User: The target is a ribbon-helix-helix domain-containing protein from Alphaproteobacteria.

Target sequence: MSDGGDARIRKRSVTIGGHRTSVSLEAAFWDELLAIAARRGVSLNALVADIDRERLQGRDLRDATNLSSALRLHVLEALKAPLSR

Starting nanobody binder: QVKLEESGGGLVQAGGSLRLSCAASERIFSNSAMAWFRQAPGAEREFVAVISWSGSSTYYADSVKGRFTISRDNAKVTVYLQMNNLKREDTAVYFCAVFPLRGDYSPGGSNVYWGQGTQVTVSS

In silico complex, binder last:
Amino acid sequence: MSDGGDARIRKRSVTIGGHRTSVSLEAAFWDELLAIAARRGVSLNALVADIDRERLQGRDLRDATNLSSALRLHVLEALKAPLSR
Amino acid sequence: QVKLEESGGGLVQAGGSLRLSCAASERIFSNSAMAWFRQAPGAEREFVAVISWSGSSTYYADSVKGRFTISRDNAKVTVYLQMNNLKREDTAVYFCAVFPLRGDYSPGGSNVYWGQGTQVTVSS
Repeated sequence: MSDGGDARIRKRSVTIGGHRTSVSLEAAFWDELLAIAARRGVSLNALVADIDRERLQGRDLRDATNLSSALRLHVLEALKAPLSR
Repeated sequence: QVKLEESGGGLVQAGGSLRLSCAASERIFSNSAMAWFRQAPGAEREFVAVISWSGSSTYYADSVKGRFTISRDNAKVTVYLQMNNLKREDTAVYFCAVFPLRGDYSPGGSNVYWGQGTQVTVSS
């Protein structure tokens, strides 16, 4: 029953600020983002929009980080520091 | 097409235990995070626990850590919530929720599917 896509990049269309955008991440990162979204009680779209807003308005210390990278870093931070949230 | 059936709720004395189950009717749950939420009378619905689709990650609300355990059986497309050392504050309607990767199955617009809820009442 393997689809051969477990570690592969999966593209997901999301709506941010009324605009559709395409985000590509490895399946394992989507796995964690969905769990994070559930923890916050928000949809995947809403979580992605929140993370996008944070990187653009507060300007992450990692300047020029694109959305996919910001999402990966968010997952990494959530896994490394569960007590902070 | 998407159908969530919660079971296992009921009346229990403080300090007691209950196990909730949520059986799914569709295979979309193999690529979905599975969660439990609860809503007490007069309160907003709040997060309780989530397990990632792979089962590799779980998260709990601070109020239930150490007392509740979420697990899933992907072959049976079922998520469980083991609730131990129950307190009066745990009284609520408990909802199973599915957070799918694909949005095709969320006609309500937010890409989240909700169960009907099962009542848990903890008496003194």

All structures and binding effects here are predicted by computation, not measured.

Numbering sequentially along each chain, binder Ser52 grazes target Asp31 and Ala35. Say whether S52T raises binding.

Model: It doesn't; predicted binding is flat. Thr52 rests against target Asp31, but its extra methyl group seems to add little. The starting binder remains the parent sequence.

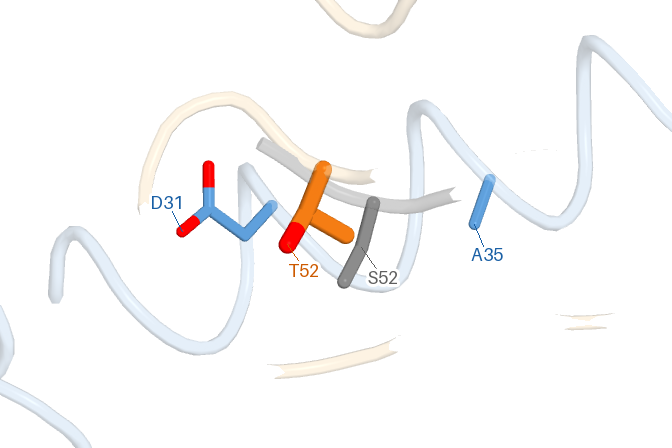
S52T near target Asp31 and Ala35, with the old side chain gray, the new one orange and target residues blue. Dashes in these pictures mark polar contacts in a single prediction; the text goes by what most predictions agree on, which may be fewer bonds.

User: Binder Ala33 touches target Leu34, while binder Tyr59 hydrogen-bonds to target Glu32 and lies against Ala35 and Arg39. Is A33L with Y59V likely to make the binder stickier?

Model: No, it is predicted to be far less sticky, so neither change is kept. No reliable bound structure emerges. Crowding by leucine or the loss of tyrosine's contacts could be responsible.

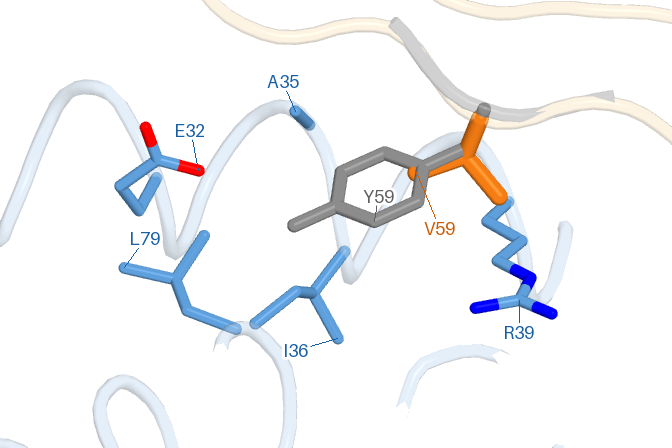
Y59V laid onto the parent's pose, near target Glu32, Ala35 and Arg39.

User: Binder Phe99 sits against target Ala37 and Ala38; binder Ser30 and Tyr105 make no lasting contact. Does combining S30R, F99L and Y105S hurt binding?

Model: Yes, it badly hurts predicted binding, and the parent sequence stands. The variant's placement is uncertain. Leucine may cover the target's small alanines less well than a flat ring, though F99L isn't isolated here.

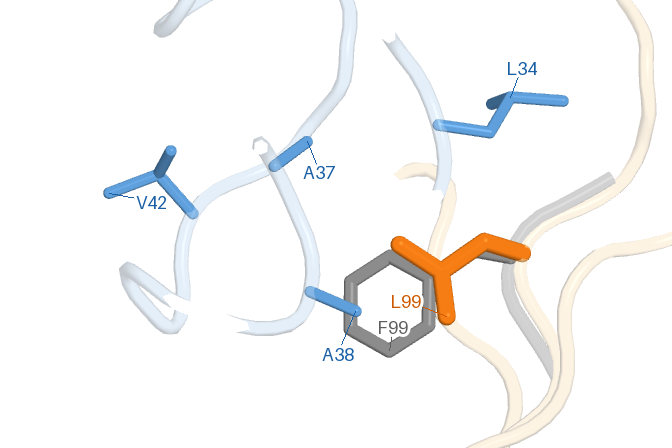
F99L laid onto the parent's pose, near target Leu34, Ala37, Ala38 and Val42.

User: What's the likely effect of F99L with G109E? The same ring is replaced, and binder Gly109 has no consistent partner.

Model: A predicted loss in binding, so both are dropped. Again the contacts can't be established, but the shared F99L adds to the suspicion that the ring matters.

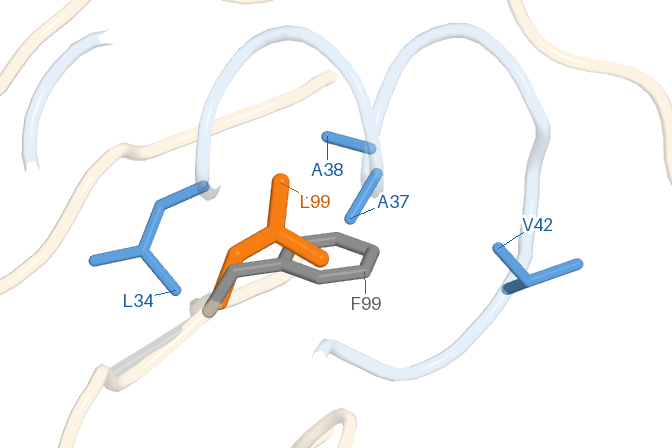
F99L from this variant, overlaid on the parent's pose beside target Ala37 and Ala38.

User: Binder Leu101, in CDR3, touches target Trp30 and Leu34, and its backbone hydrogen-bonds to target Arg12. Say whether L101G raises binding.

Model: It doesn't; it sharply lowers predicted binding and isn't adopted. No dependable pose is found. This parent sequence may rely on leucine's hydrophobic contact, or on its restraint of the loop.

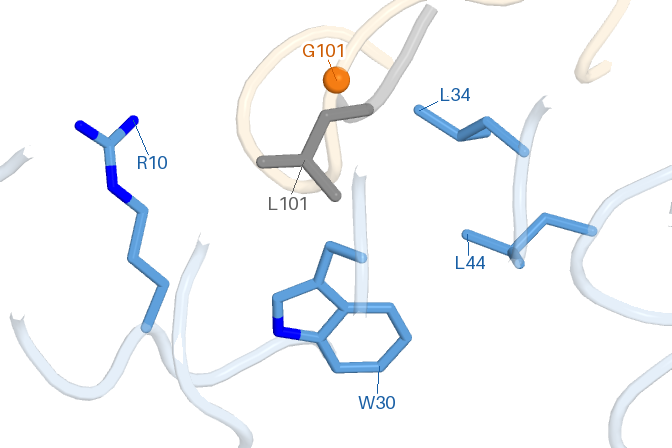
L101G laid onto the parent's pose, near target Trp30 and Leu34.

User: Binder Tyr59 meets target Glu32, Ala35 and Arg39, binder Arg102 brushes target Arg12, and binder Ser106 has no stable contact. Are Y59D, R102S and S106D together likely to make the binder stickier?

Model: Yes, it is predicted to be stickier, and this becomes the parent sequence. Asp59 forms a salt bridge with target Arg39, which also gains a hydrogen bond to the backbone of binder Tyr60. Ser102 still only brushes Arg12, and Asp106 finds no steady partner. A more negative binder plausibly suits these target arginines, but no single change can take the credit.

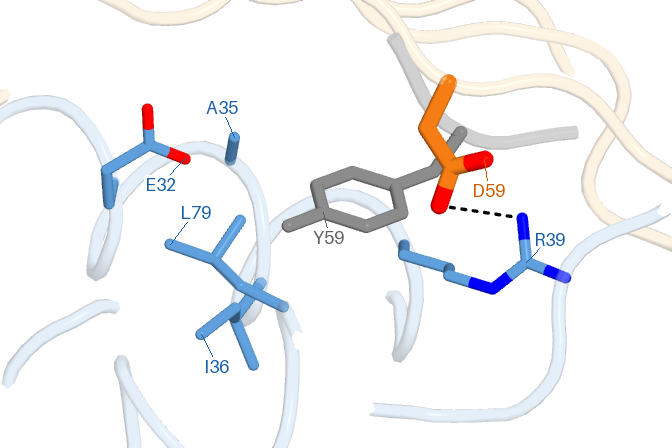
Y59D near target Glu32, Ala35 and Arg39.

User: Binder Asp59 has that salt bridge, Phe99 now covers target Ala37, Ala38, Gly41 and Val42, and binder Asn111 skims target Ser43. Does combining D59Y, F99L and N111D hurt binding?

Model: Yes, modelled binding suffers greatly, so the parent sequence is retained. The bound arrangement is unclear; giving up both the salt bridge and the Phe99 ring is a plausible cause.

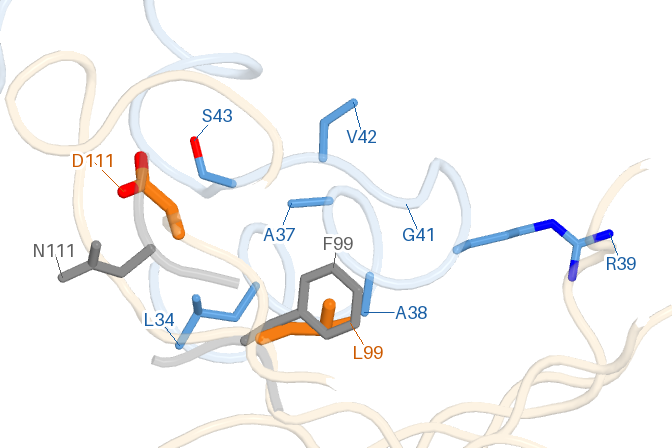
F99L and N111D laid onto the parent's pose, near target Ala37, Ala38, Val42 and Ser43.

User: What's the likely effect of F99W, which enlarges the ring lying on that target patch from Ala37 to Val42?

Model: A predicted gain in binding, and it joins the parent sequence. Trp99 lies against target Leu34, Ala37, Ala38 and Gly41 and hydrogen-bonds to the backbone of Val42, although the bond from binder Tyr60 disappears. Tryptophan probably helps by spanning the target's helix and adjoining loop while offering a ring NH that phenylalanine lacks.

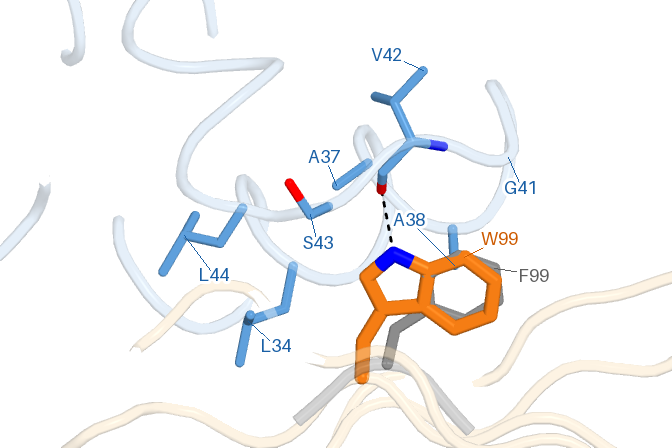
F99W near target Leu34, Ala37, Ala38, Gly41 and Val42.

User: Binder Trp99 holds those contacts, while binder Pro107 has no regular partner. Say whether W99L with P107G raises binding.

Model: It doesn't; computed binding falls steeply, and both are discarded. There is no trustworthy pose. Leucine lacks tryptophan's breadth and side-chain donor, and replacing proline may also loosen CDR3.

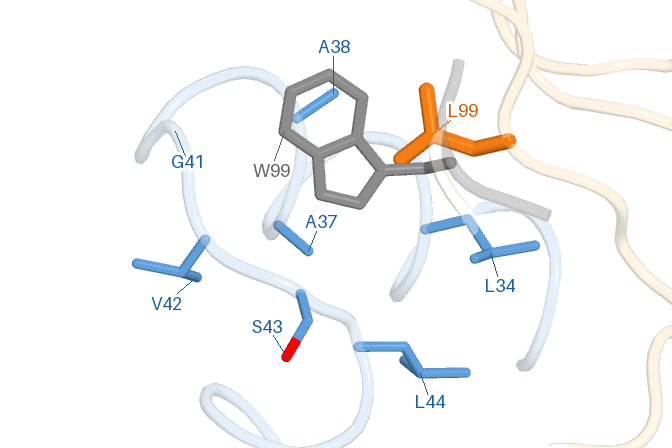
W99L near target Leu34, Ala38 and Val42.

User: Binder Asp59 pairs with target Arg39, and binder Leu101 leans on target Arg12, Trp30 and Leu34. Is D59F with L101D likely to make the binder stickier?

Model: No, it is expected to be much less sticky, leaving the parent sequence unchanged. The variant can't be placed with confidence. Phenylalanine cannot form the salt bridge, and a charge beside hydrophobic target Trp30 and Leu34 may be costly.

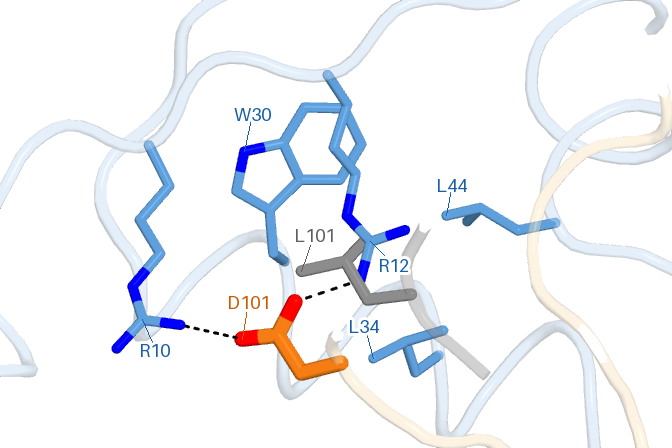
L101D near target Arg12, Trp30 and Leu34.

User: Binder Trp53 touches target Asp31 and bonds to it through its own backbone; binder Trp99 covers the patch around target Ala38. Does W53Y with W99H hurt binding?

Model: Yes, it hurts predicted binding, so both tryptophans stay. Tyr53 keeps the backbone bond but loses the packing. His99 still bonds to target Val42 but no longer covers Ala37. Binder Val112 gains contact with target Val42, while binder Val50 loses target Ala38. Since the hydrogen bonds survive, smaller rings at either position may explain the loss.

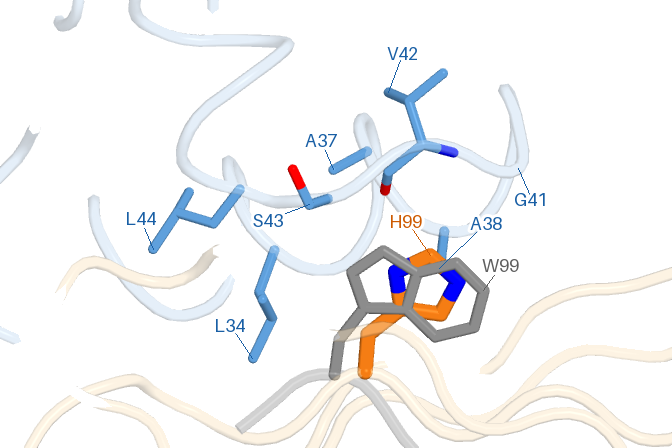
W99H near target Leu34, Ala37, Ala38 and Val42.

User: What's the likely effect of W99M alone, replacing the ring that reaches from target Leu34 to Val42?

Model: A large predicted loss, so Trp99 remains. No convincing complex emerges. Methionine is hydrophobic but flexible and cannot donate that hydrogen bond, suggesting that greasiness alone is insufficient.

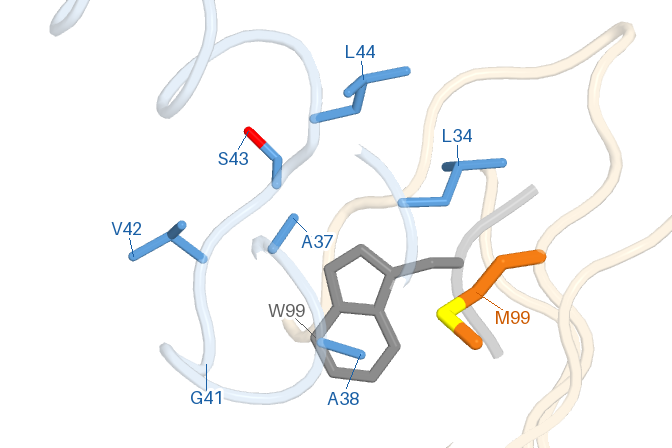
W99M near target Leu34, Ala38 and Val42.

User: Binder Trp99 bonds to target Val42, binder Ser102 grazes target Arg12, and binder Asp106 lacks a steady partner. Say whether the reversions W99F, S102R and D106S raise binding.

Model: They don't; predicted binding drops sharply, and none is kept. The pose is unresolved. Tryptophan's hydrogen bond is removed, and the restored arginine may repel target Arg12. Asp59 alone apparently cannot sustain the earlier gains.

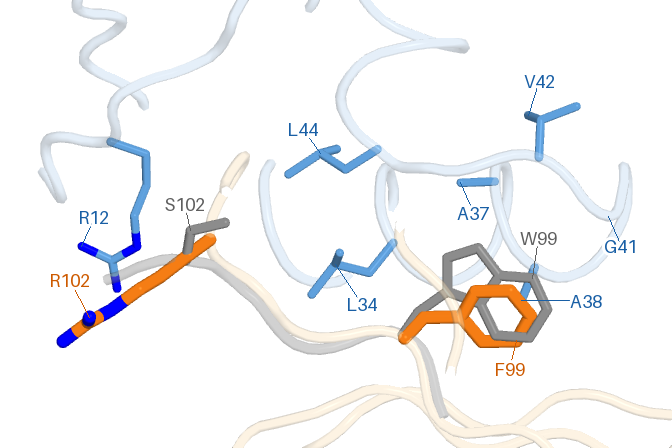
W99F and S102R laid onto the parent's pose, near target Arg12, Leu34 and Val42.

User: Binder Gly103 lightly touches target Arg12, and binder Trp99 covers target Leu34 and its neighbors. Is W99L with G103Y likely to make the binder stickier?

Model: No, it is modelled as far less sticky and is set aside. Its contacts are uncertain. Losing tryptophan could be enough, given the W99M result, so this says little about Tyr103.

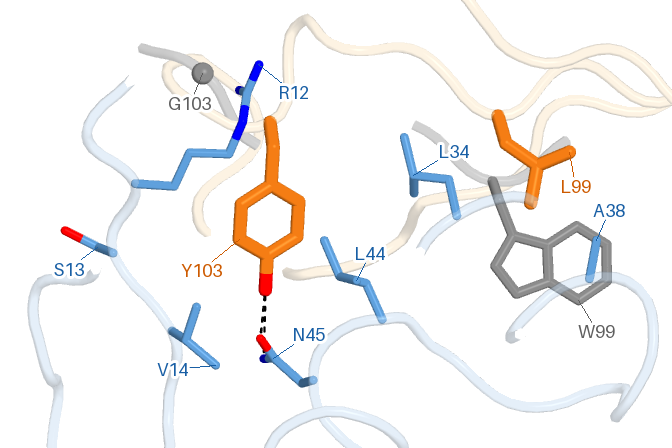
W99L and G103Y near target Arg12, Val14, Leu34 and Ala38.

User: Does D59G with G103N hurt binding? These changes replace the binder's salt bridge to target Arg39 and its glancing contact with target Arg12.

Model: No, predicted binding is essentially unchanged, and the parent sequence stays. Gly59 hardly reaches Arg39, but Asn103 touches and hydrogen-bonds to target Arg12 and bonds to the backbone of Lys11. Binder Tyr60 regains its bond, and binder Gly109 bonds backbone to backbone with target Leu44. These gains may offset the lost salt bridge, or the bridge may matter only modestly.

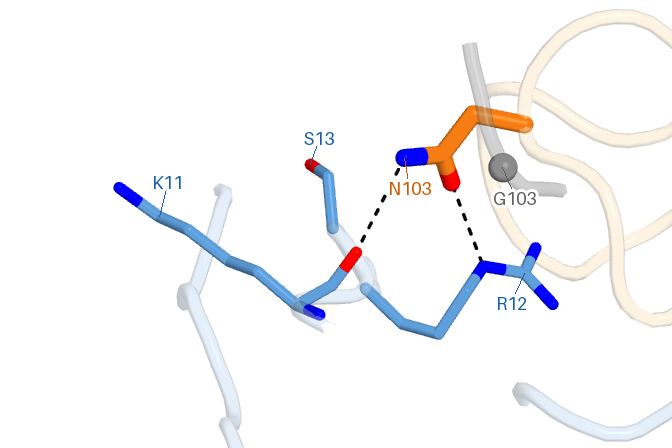
G103N near target Lys11, Arg12 and Ser13.

User: Binder Ser52 skims target Asp31, and binder Leu101 rests on target Arg12, Trp30 and Leu34. What's the likely effect of S52T with L101G?

Model: A predicted gain, making this the parent sequence. Thr52 settles against Asp31, while Gly101 only brushes Arg12 and Leu34. The backbones of binder Tyr60 and Gly109 gain bonds to target Arg39 and Leu44, respectively. Target Asp31 loses packing from binder Trp53 and a hydrogen bond from binder Ser54.

In the starting binder, S52T is predicted to be neutral and L101G very harmful, so context matters. Perhaps, with Trp99 now covering target Leu34, glycine lets CDR3 rearrange, though the contacts don't settle this.

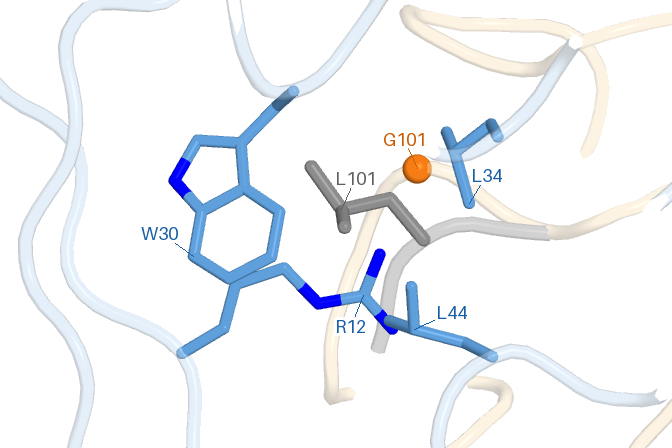
L101G near target Arg12, Trp30, Leu34 and Leu44.

User: Binder Val50 nestles against target Ala35 and Ala38. Say whether V50W raises binding.

Model: It doesn't; it greatly lowers predicted binding, so valine stays. No reliable pose emerges, probably because tryptophan has too little room against the target's helix.

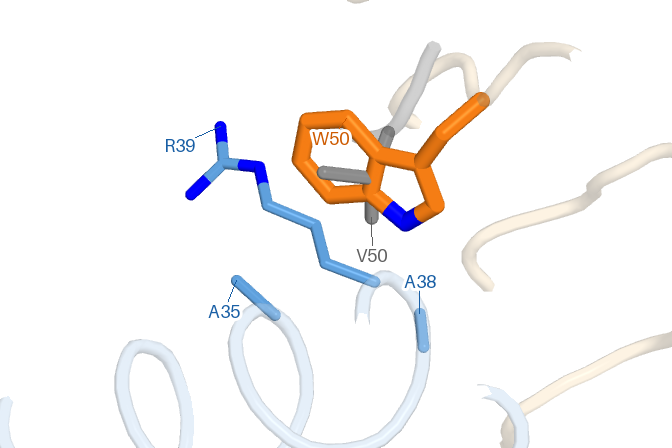
V50W near target Ala35, Ala38 and Arg39.

User: Which design comes out best overall?

Model: The one carrying S52T, Y59D, F99W, L101G, R102S and S106D: QVKLEESGGGLVQAGGSLRLSCAASERIFSNSAMAWFRQAPGAEREFVAVITWSGSSTDYADSVKGRFTISRDNAKVTVYLQMNNLKREDTAVYFCAVWPGSGDYDPGGSNVYWGQGTQVTVSS

It is predicted to bind far better than the starting binder, with moderate confidence in its interface.

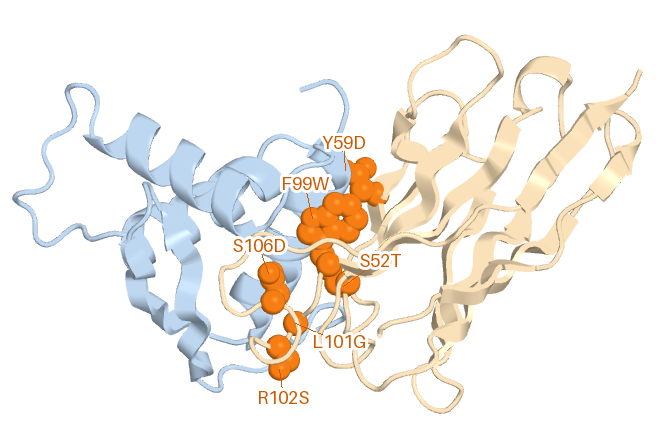
The whole final complex, with the target pale blue, the binder pale orange and side chains that differ from the start as orange spheres.

User: What does this target want from a binder?

Model: Most clearly, the predictions favor tryptophan at binder position 99, covering target Leu34, Ala37, Ala38 and Gly41 and bonding to the backbone of Val42. Compact binder Ala33 and Val50 fit against the same helix, while framework Phe37 and Phe47 meet the target around Gly41 and Arg39.

They also favor a more negative binder near the target's arginines. In the final model, binder Asp59 forms a salt bridge with target Arg39, and binder Asp106 now forms one with target Arg12, though neither benefit is isolated. Binder Thr52 and Ser57 meet target Asp31 and Glu32. The CDR3 backbone bonds through Pro100 to target Arg12, through Gly108 to target Thr15, and through Gly109 to target Leu44 and Asn45. Glycine at binder position 101 is favored only alongside the other retained changes.

The predictions argue against smaller or nonaromatic side chains at 99, tryptophan's bulk at 50 and, less certainly, aspartate at 101 or arginine at 102.